# Side-chain changes in a nanobody against sulfiredoxin

The site on eukaryotic sulfiredoxin posed a mixed chemical problem. Aromatic and aliphatic side chains lay among charged groups and exposed backbone, spread over strands, helices and loops. A binder had to cover the greasy surface without stranding polar groups away from water.

Target sequence: MTESVDNFSIHGNSSKEVYDVPLSAINRPLPSALERSKVDEMKQKLNDPSHDLDLTPIDVHHVRYKDEDYYFAFGGCHRWAAHKELERPTIRAKLIETPPSVINSYLGASSPFKK

Starting nanobody (VHH) sequence: QVQLVESGGGVVQPGRSLRLSCAASGFIFDLYLMGWYRQAPGKQRELVASIYGDGGITNYADSVKGRFTISRDNSKNTMYLQMNSLKPEDTAVYYCAKIVITVRGLKKEYWGQGTQVTVSS

Predicted structure:
């Protein structure tokens, strides 16, 4: 599966742009408390073409560290679980450009960027 | 300086097994999708299997489902491919790959020099 593009538009205004972000690229390092009924409701919405855009995009933090890209999501656990259970390849997300120090604040000693 | 070093290839008879290993460095291994690709002579490189950074989701080419198992040990920065019930059509150079997911941007794939697997009677 090969894709070619000319521009890194992820450096634009992250508060305004929504992307189709691969689930495989998103790391969720914090535990989630899932309510089964909420996950099932979201799966029903995802499977209903008349509700294609009803789900609010999740927030995904984009971090550049030592010339590599990393993506984290801390919220949106029910939307995430619904997408994973339906084996969707992507999820609609807003990219938030985030310095490593902010991730360090969220994760403390567990942060991958502490060195 | 992404480095990927494959090992475990060899020549085996049909029906036998091999286990490939890939040692990775130069990036935060736990946070990246990894995969095994293969390329037979005269053919295009094809994805064989992939595995999420946390190990929770795996994907396989139809031709290897039920026979091959991908896994990773994030504490050792190592990915594996267990290849059972090998067939002559599995003969190829196998490449470990760091799969960079495109988010409306440039696509990059990093892979090593490969390890030869030959299945012959």
């Amino acid at each position: 599966m090969t894709e070619s593009v000319d521009n890194f538009s992820i450096h634009g205004n992250s508060s305004k742009e929504v992307y189709d972000v691969p689930l495989s690229a998103i790391n969720r390092p914090l535990p989630s408390a899932l309510e089964r009924s909420k996950v099932d409701e979201m799966k029903q919405k995802l499977n209903d073409p008349s509700h294609d855009l009803d789900l609010t995009p999740i927030d995904v933090h984009h971090v550049r560290y030592k010339d590599e890209d990393y993506y984290f999501a801390f919220g949106g656990c029910h939307r995430w679980a619904a997408h994973k259970e339906l084996e969707r390849p992507t999820i609609r997300a807003k990219l938030i450009e985030t310095p490593p120090s902010v991730i360090n604040s969220y994760l403390g000693a567990s942060s991958p960027f502490k060195k | 300086q992404v480095q990927l070093v494959e090992s475990g290839g060899g020549v085996v008879q049909p029906g036998r097994s091999l286990r490939l290993s890939c040692a990775a460095s130069g990036f935060i291994f736990d946070l990246y999708l990894m995969g095994w690709y293969r390329q037979a002579p005269g053919k295009q490189r094809e994805l064989v299997a992939s595995i999420y950074g946390d190990g929770g989701i795996t994907n396989y080419a139809d031709s290897v489902k039920g026979r091959f198992t991908i896994s990773r040990d994030n504490s050792k920065n190592t990915m594996y491919l267990q290849m059972n019930s090998l067939k002559p059509e599995d003969t190829a150079v196998y490449y470990c790959a760091k799969i960079v997911i495109t988010v409306r941007g440039l696509k990059k794939e990093y892979w090593g020099q490969g390890t030869q697997v030959t299945v012959s009677s």

All structures and binding effects here were computed, not measured. Numbering ran sequentially along each chain and followed no antibody scheme. Each mutant was made from the incumbent, the best design so far, and compared with it.

## Leu31Asn

With Leu31Asn, predicted binding came out weaker than for the starting design. This CDR1 mutation exchanged a hydrophobic side chain for an amide of similar size. Neither design could be placed reliably on the target, so no contact explained the loss.

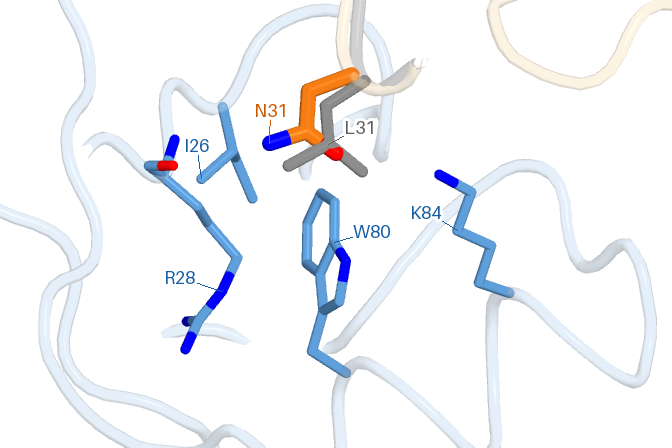
Leu31Asn, with the old binder laid onto the new pose, the old side chain in gray, the new in orange, and target Ile26, Arg28, Trp80 and Lys84 in blue. Each close-up shows one of several predicted models, with close polar atoms joined by dashes; the text goes by what most predictions agree on, which may be fewer bonds.

## Phe27Met

The modelled interaction of the Phe27Met mutant lost strength against the incumbent. A flexible thioether replaced an aromatic ring in CDR1, but both binding geometries were uncertain and the cause stayed open.

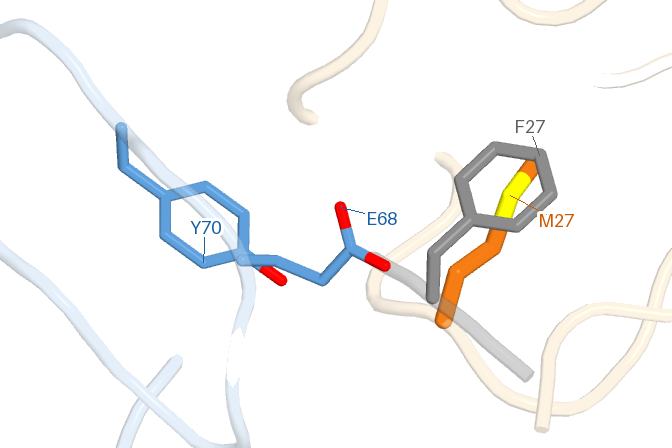
Phe27Met with target Glu68 and Tyr70.

## Phe27Ile and Ile101Leu

For the mutant carrying Phe27Ile and Ile101Leu, the computed verdict was an impaired binder. CDR1 lost a ring, and a branch point moved in CDR3. There was no dependable pose to inspect, and neither mutation could be blamed separately.

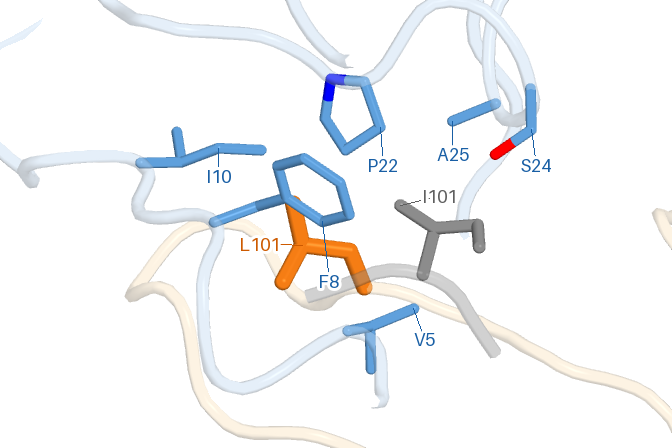
Ile101Leu with target Val5, Phe8, Ile10, Pro22, Ser24 and Ala25.

## Leu31Asn and Lys107Arg

Binding after Leu31Asn and Lys107Arg was predicted to be weaker. The charge-preserving CDR3 change failed to rescue the asparagine mutant, and the complex remained poorly defined.

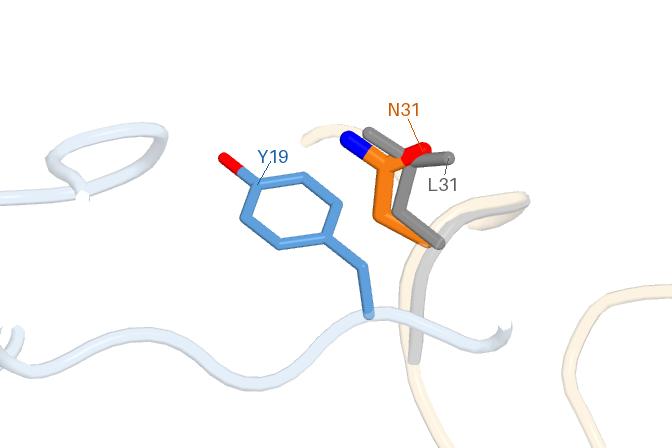
Leu31Asn in the double mutant, with the old binder laid onto the new pose and target Tyr19 drawn.

## Lys108Tyr

The Lys108Tyr mutant's predicted affinity was higher than that of the starting design, and it became the incumbent. The nanobody could now be placed on the target, yet its new CDR3 tyrosine made no consistent contact there. The benefit may have been indirect, perhaps through the shape of the loop.

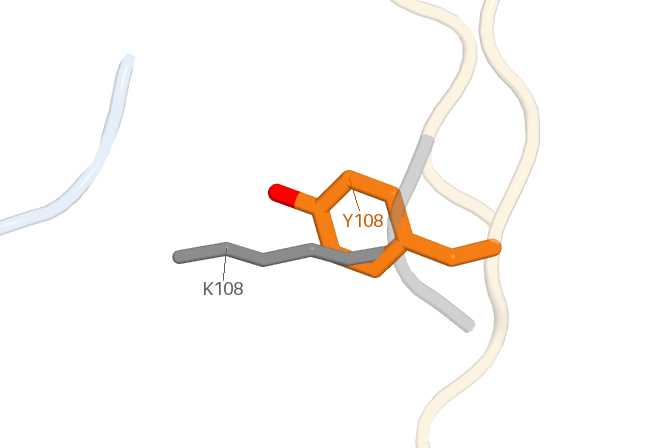
Lys108Tyr, with no target residue close enough to be drawn.

## Tyr52Asn

When Tyr52Asn was introduced, modelled binding improved, and the mutation was carried forward. The CDR2 tyrosine had rested against target Leu23 and Ser24, in a helix, whereas asparagine touched only Ser24. The pose shifted, bringing binder Ile57 onto target Leu23 and Ser24 and away from Lys84, while binder Val103 left target Val21. The smaller residue plausibly made room for Ile57 to settle on that helix.

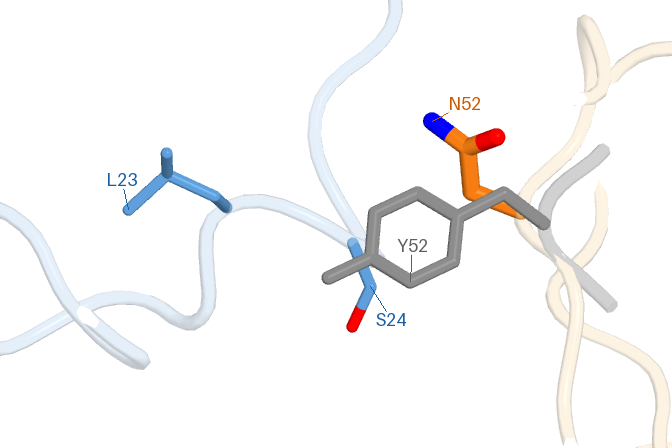
Tyr52Asn with target Leu23 and Ser24.

## Val103Met

With Val103Met, computed binding came out about equal to the incumbent's, so valine stayed. In CDR3, valine had lain against target Tyr71 and Leu95. Methionine kept Leu95 and traded Tyr71 for Tyr19, apparently an even exchange of hydrophobic contact.

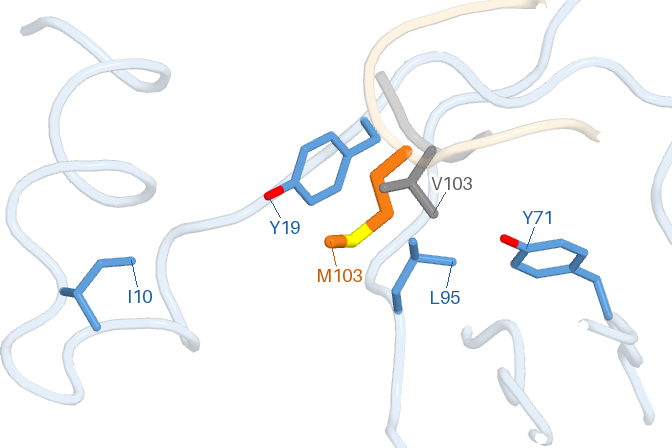
Val103Met with target Ile10, Tyr19, Tyr71 and Leu95.

## Ile28Gln

The predicted interaction of the Ile28Gln mutant lost a great deal of strength. In CDR1, isoleucine had nestled among target Tyr65, Tyr70, Pro112 and Phe113, with a backbone hydrogen bond to Tyr70. Glutamine left no reliable pose. Its amide was probably costly to bury among those rings.

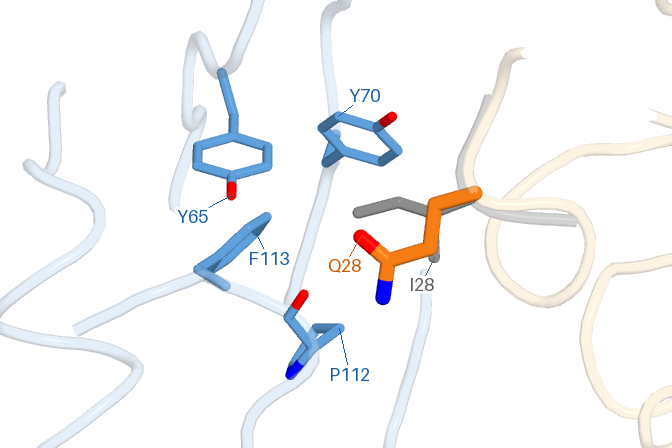
Ile28Gln laid onto the earlier design's pose, with target Tyr65, Tyr70, Pro112 and Phe113.

## Asn52Asp

The computed verdict on Asn52Asp was a severely impaired binder. Aspartate still touched target Ser24, but the pose moved and binder Ile57 lost its own contact with that serine. Because the two side chains were nearly identical in shape, the likely cause was the added charge or the loss of the amide's hydrogen-bond donor.

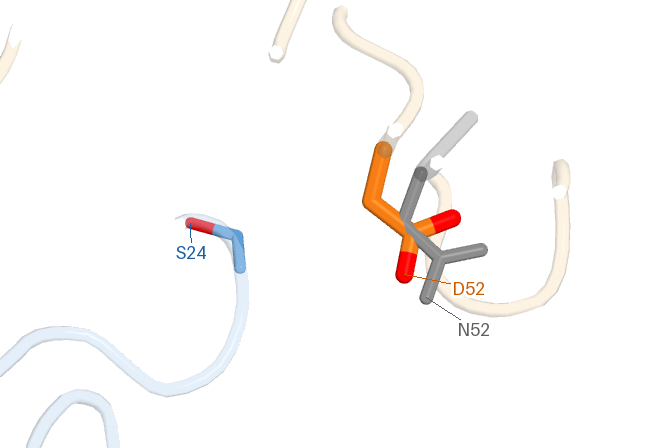
Asn52Asp with target Ser24.

## Val103Ile

Predicted binding after Val103Ile was about the same, and the incumbent stood. Isoleucine met target His62 in place of Tyr71 and Leu95. As with methionine, a larger hydrophobic residue changed partners without evident benefit, suggesting a loose fit here.

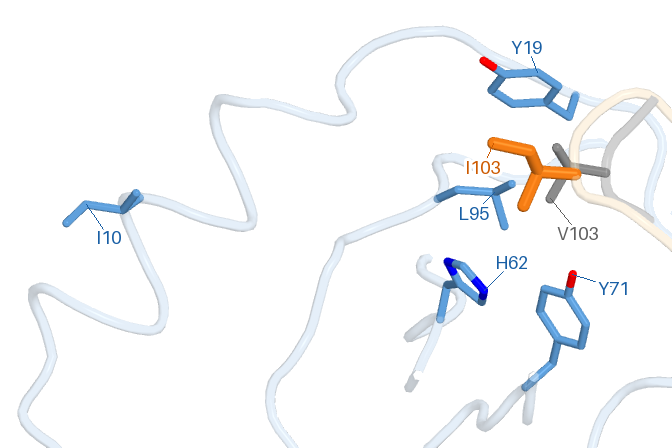
Val103Ile with target Ile10, Tyr19, His62, Tyr71 and Leu95.

## Leu31Ser

The Leu31Ser mutant's expected affinity was far lower than the incumbent's. Leucine had fitted against target Asn27, Tyr70, Phe72 and Pro112 and made a backbone hydrogen bond to Asn27. With serine, the nanobody could no longer be placed with confidence. Together with the earlier asparagine result, this suggested a need for hydrophobic bulk at this CDR1 position.

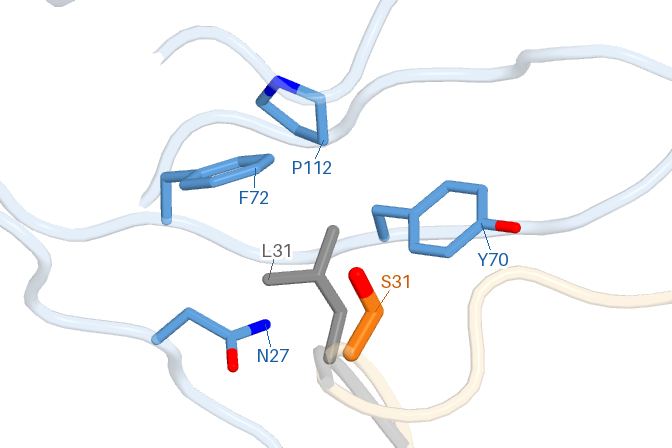
Leu31Ser laid onto the earlier design's pose, with target Asn27, Tyr70, Phe72 and Pro112.

## Ile28Asp and Val103Pro

When Ile28Asp and Val103Pro were introduced, modelled binding was greatly weakened and no trustworthy pose remained. Aspartate put a charge where isoleucine had met the target's aromatic cluster. Proline constrained the CDR3 backbone and removed its amide hydrogen where valine had touched target Tyr71 and Leu95. Either could have hurt, although Ile28Gln had shown that losing the isoleucine could suffice.

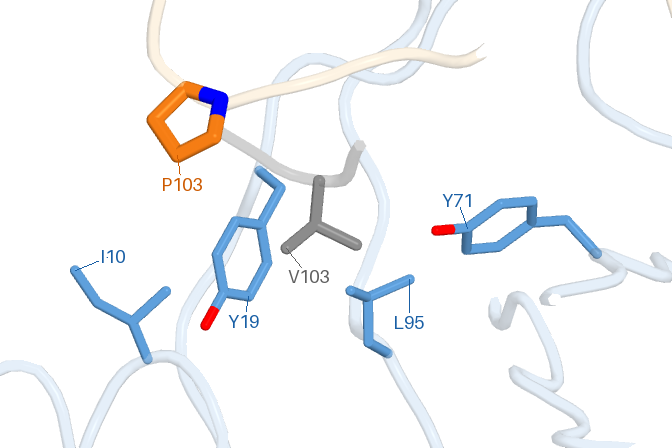
Val103Pro, with the mutant laid onto the earlier design's pose and target Ile10, Tyr19, Tyr71 and Leu95 drawn.

## Tyr32Arg

With Tyr32Arg, predicted binding came out stronger, giving a new incumbent. The CDR1 tyrosine had hydrogen-bonded to target Glu68 and the backbone of Asp69 while leaning on Tyr70. Arginine kept the Asp69 and Tyr70 contacts, formed a salt bridge with Glu68 and added a hydrogen bond to Tyr70. A positive charge probably suited this acidic stretch of strand.

The pose also shifted, which may have contributed. Binder Leu31 reached target Phe113, binder Ile57 regained target Lys84, and binder Thr102 formed a backbone hydrogen bond to target Tyr71, while binder Ile28 lost its packing against target Tyr70.

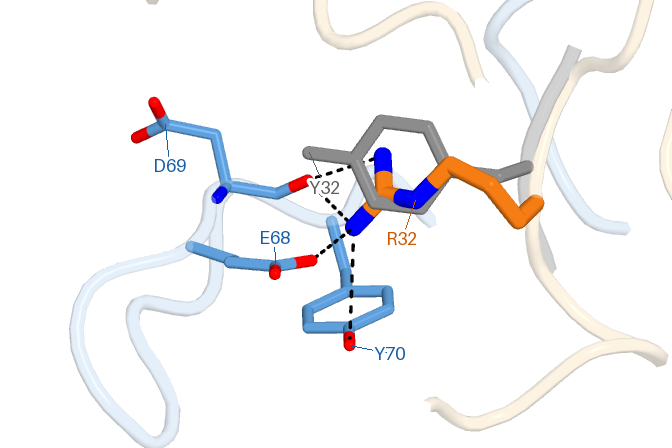
Tyr32Arg with target Glu68, Asp69 and Tyr70.

## Ile57Leu

The modelled interaction of the Ile57Leu mutant roughly kept the incumbent's strength, and isoleucine was retained. In CDR2 it had spanned target Leu23, Ser24, Trp80 and Lys84. Leucine held all but Trp80, so this helical surface seemed tolerant of either branching pattern.

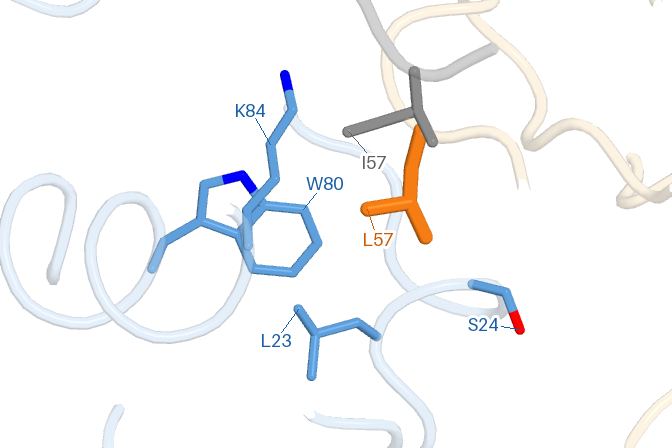
Ile57Leu with target Leu23, Ser24, Trp80 and Lys84.

## Ile57Asp and Thr102Leu

For Ile57Asp with Thr102Leu, the predicted verdict was an impaired binder. Aspartate formed a salt bridge with target Lys84 but gave up isoleucine's packing across the helices. In CDR3, leucine only grazed target Asp69 and Tyr71, where threonine had made a backbone hydrogen bond to Tyr71.

In the shifted pose, binder Ile28 regained packing and a backbone hydrogen bond with target Tyr70, and binder Val103 met target Tyr71. However, binder Arg32 and Ile101 lost their hydrogen bonds to target Tyr70 and Tyr71 respectively, and binder Asn52 left target Ser24. The salt bridge apparently could not cover these losses, though the two mutations were not separated.

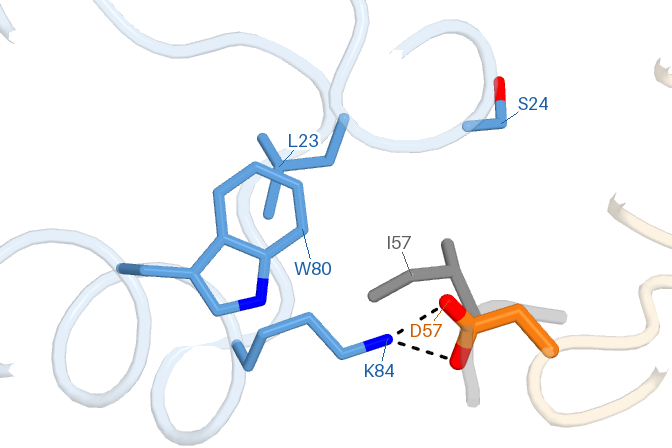
Ile57Asp with target Leu23, Ser24, Trp80 and Lys84.

## Asn52Phe

Computed binding after Asn52Phe was far weaker. The ring reached beyond target Ser24 to Ala25, Ile26 and Asn27, and as the pose moved, binder Val103 met target Tyr71. Hydrogen bonds were lost from the backbone of binder Leu31 to target Asn27 and from binder Arg32 to target Tyr70, and binder Ile57 left target Trp80. Extra local contact seemed to come at the expense of the neighbours' fit.

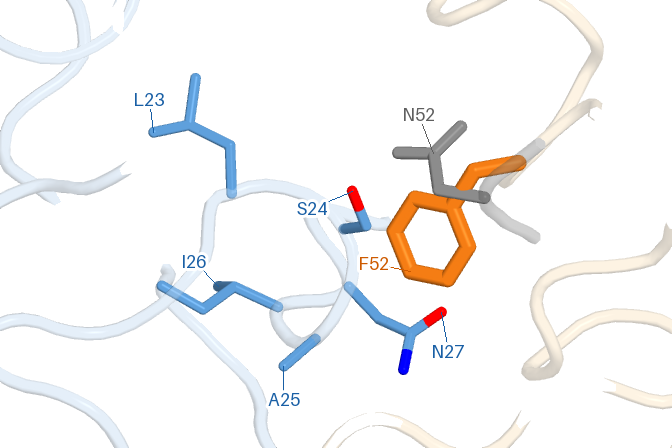
Asn52Phe with target Leu23, Ser24, Ala25, Ile26 and Asn27.

## Asn52Val

The Asn52Val mutant's predicted affinity was far lower than the incumbent's. Valine touched target Ser24 as asparagine had, but the pose shifted and binder Ile57 lost that serine. Size alone therefore could not explain this position. The tyrosine, aspartate, phenylalanine and valine results together pointed to a preference for a compact, polar, uncharged residue.

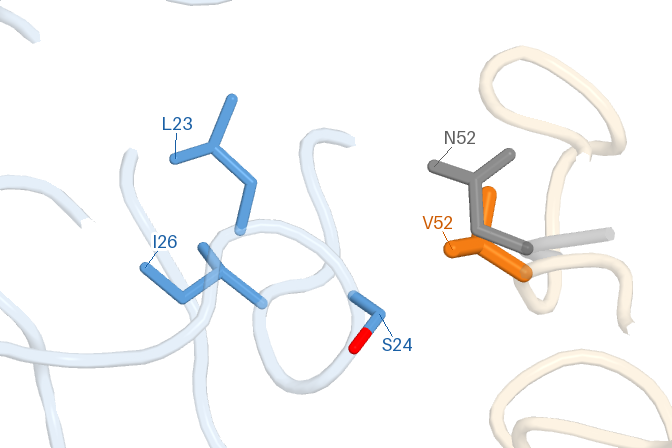
Asn52Val with target Leu23, Ser24 and Ile26.

## Ile101Tyr and Thr102Asp

When Ile101Tyr and Thr102Asp were introduced, modelled binding improved, and both were kept. Tyrosine preserved isoleucine's contact with target Pro22 and extended to Ala25. Both CDR3 positions retained their backbone hydrogen bonds to target Tyr71, while binder Arg32 lost its hydrogen bond to target Tyr70. The ring's wider reach may have helped, but neither mutation was tested alone, so the gain belonged to the pair.

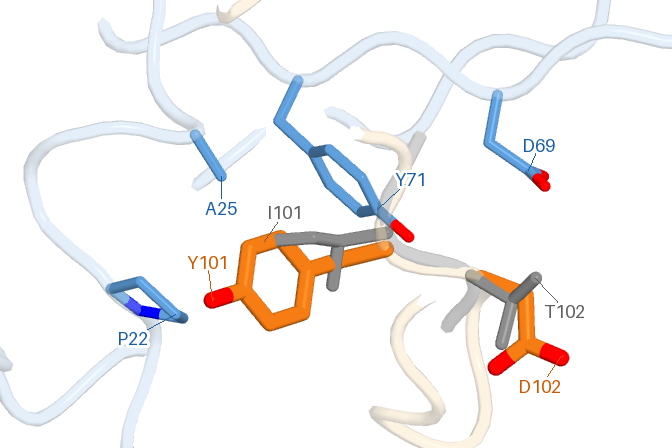
Ile101Tyr and Thr102Asp with target Pro22, Ala25, Asp69 and Tyr71.

## The resulting design

The best design of the series carried Tyr32Arg, Tyr52Asn, Ile101Tyr, Thr102Asp and Lys108Tyr. Its predicted binding was far better than that of the start, and its interface was modelled with confidence.

Final sequence: QVQLVESGGGVVQPGRSLRLSCAASGFIFDLRLMGWYRQAPGKQRELVASINGDGGITNYADSVKGRFTISRDNSKNTMYLQMNSLKPEDTAVYYCAKIVYDVRGLKYEYWGQGTQVTVSS

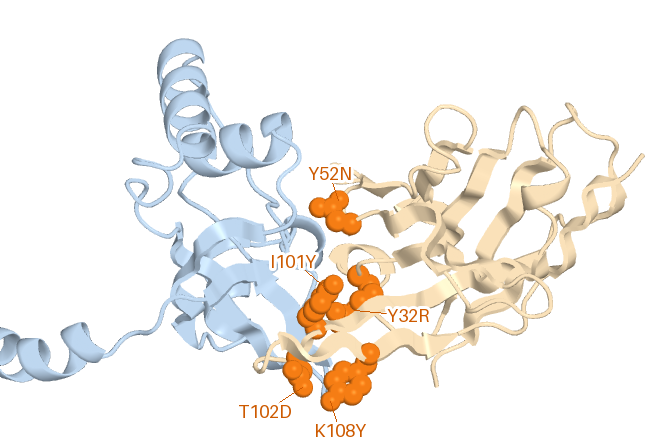
The whole final complex, with the target in pale blue, the binder in pale orange and the side chains that differ from the start as orange spheres.

## What this target wanted from a binder

In CDR1, the predictions favored hydrophobic Ile28 and Leu31 against the target patch formed by Tyr65, Tyr70, Phe72, Pro112 and Phe113. Beside them they favored a positive Arg32 facing target Glu68, which also formed a salt bridge with binder Lys98, a position never varied.

In CDR2, they favored a compact, neutral Asn52 next to target Ser24, and isoleucine or leucine at binder position 57 across the target helices.

In CDR3, the favored design made backbone hydrogen bonds from Tyr101, Asp102 and Val103 to target Tyr71. Binder position 103 accepted valine, isoleucine or methionine about equally, and tyrosine was preferred to lysine at 108 despite lacking a stable contact.

The predictions argued against polar residues at binder positions 28 and 31, and against aromatic, acidic or branched hydrophobic residues at 52. Less certainly, since the evidence came from a double mutant, they also argued against trading the packing at position 57 for a salt bridge.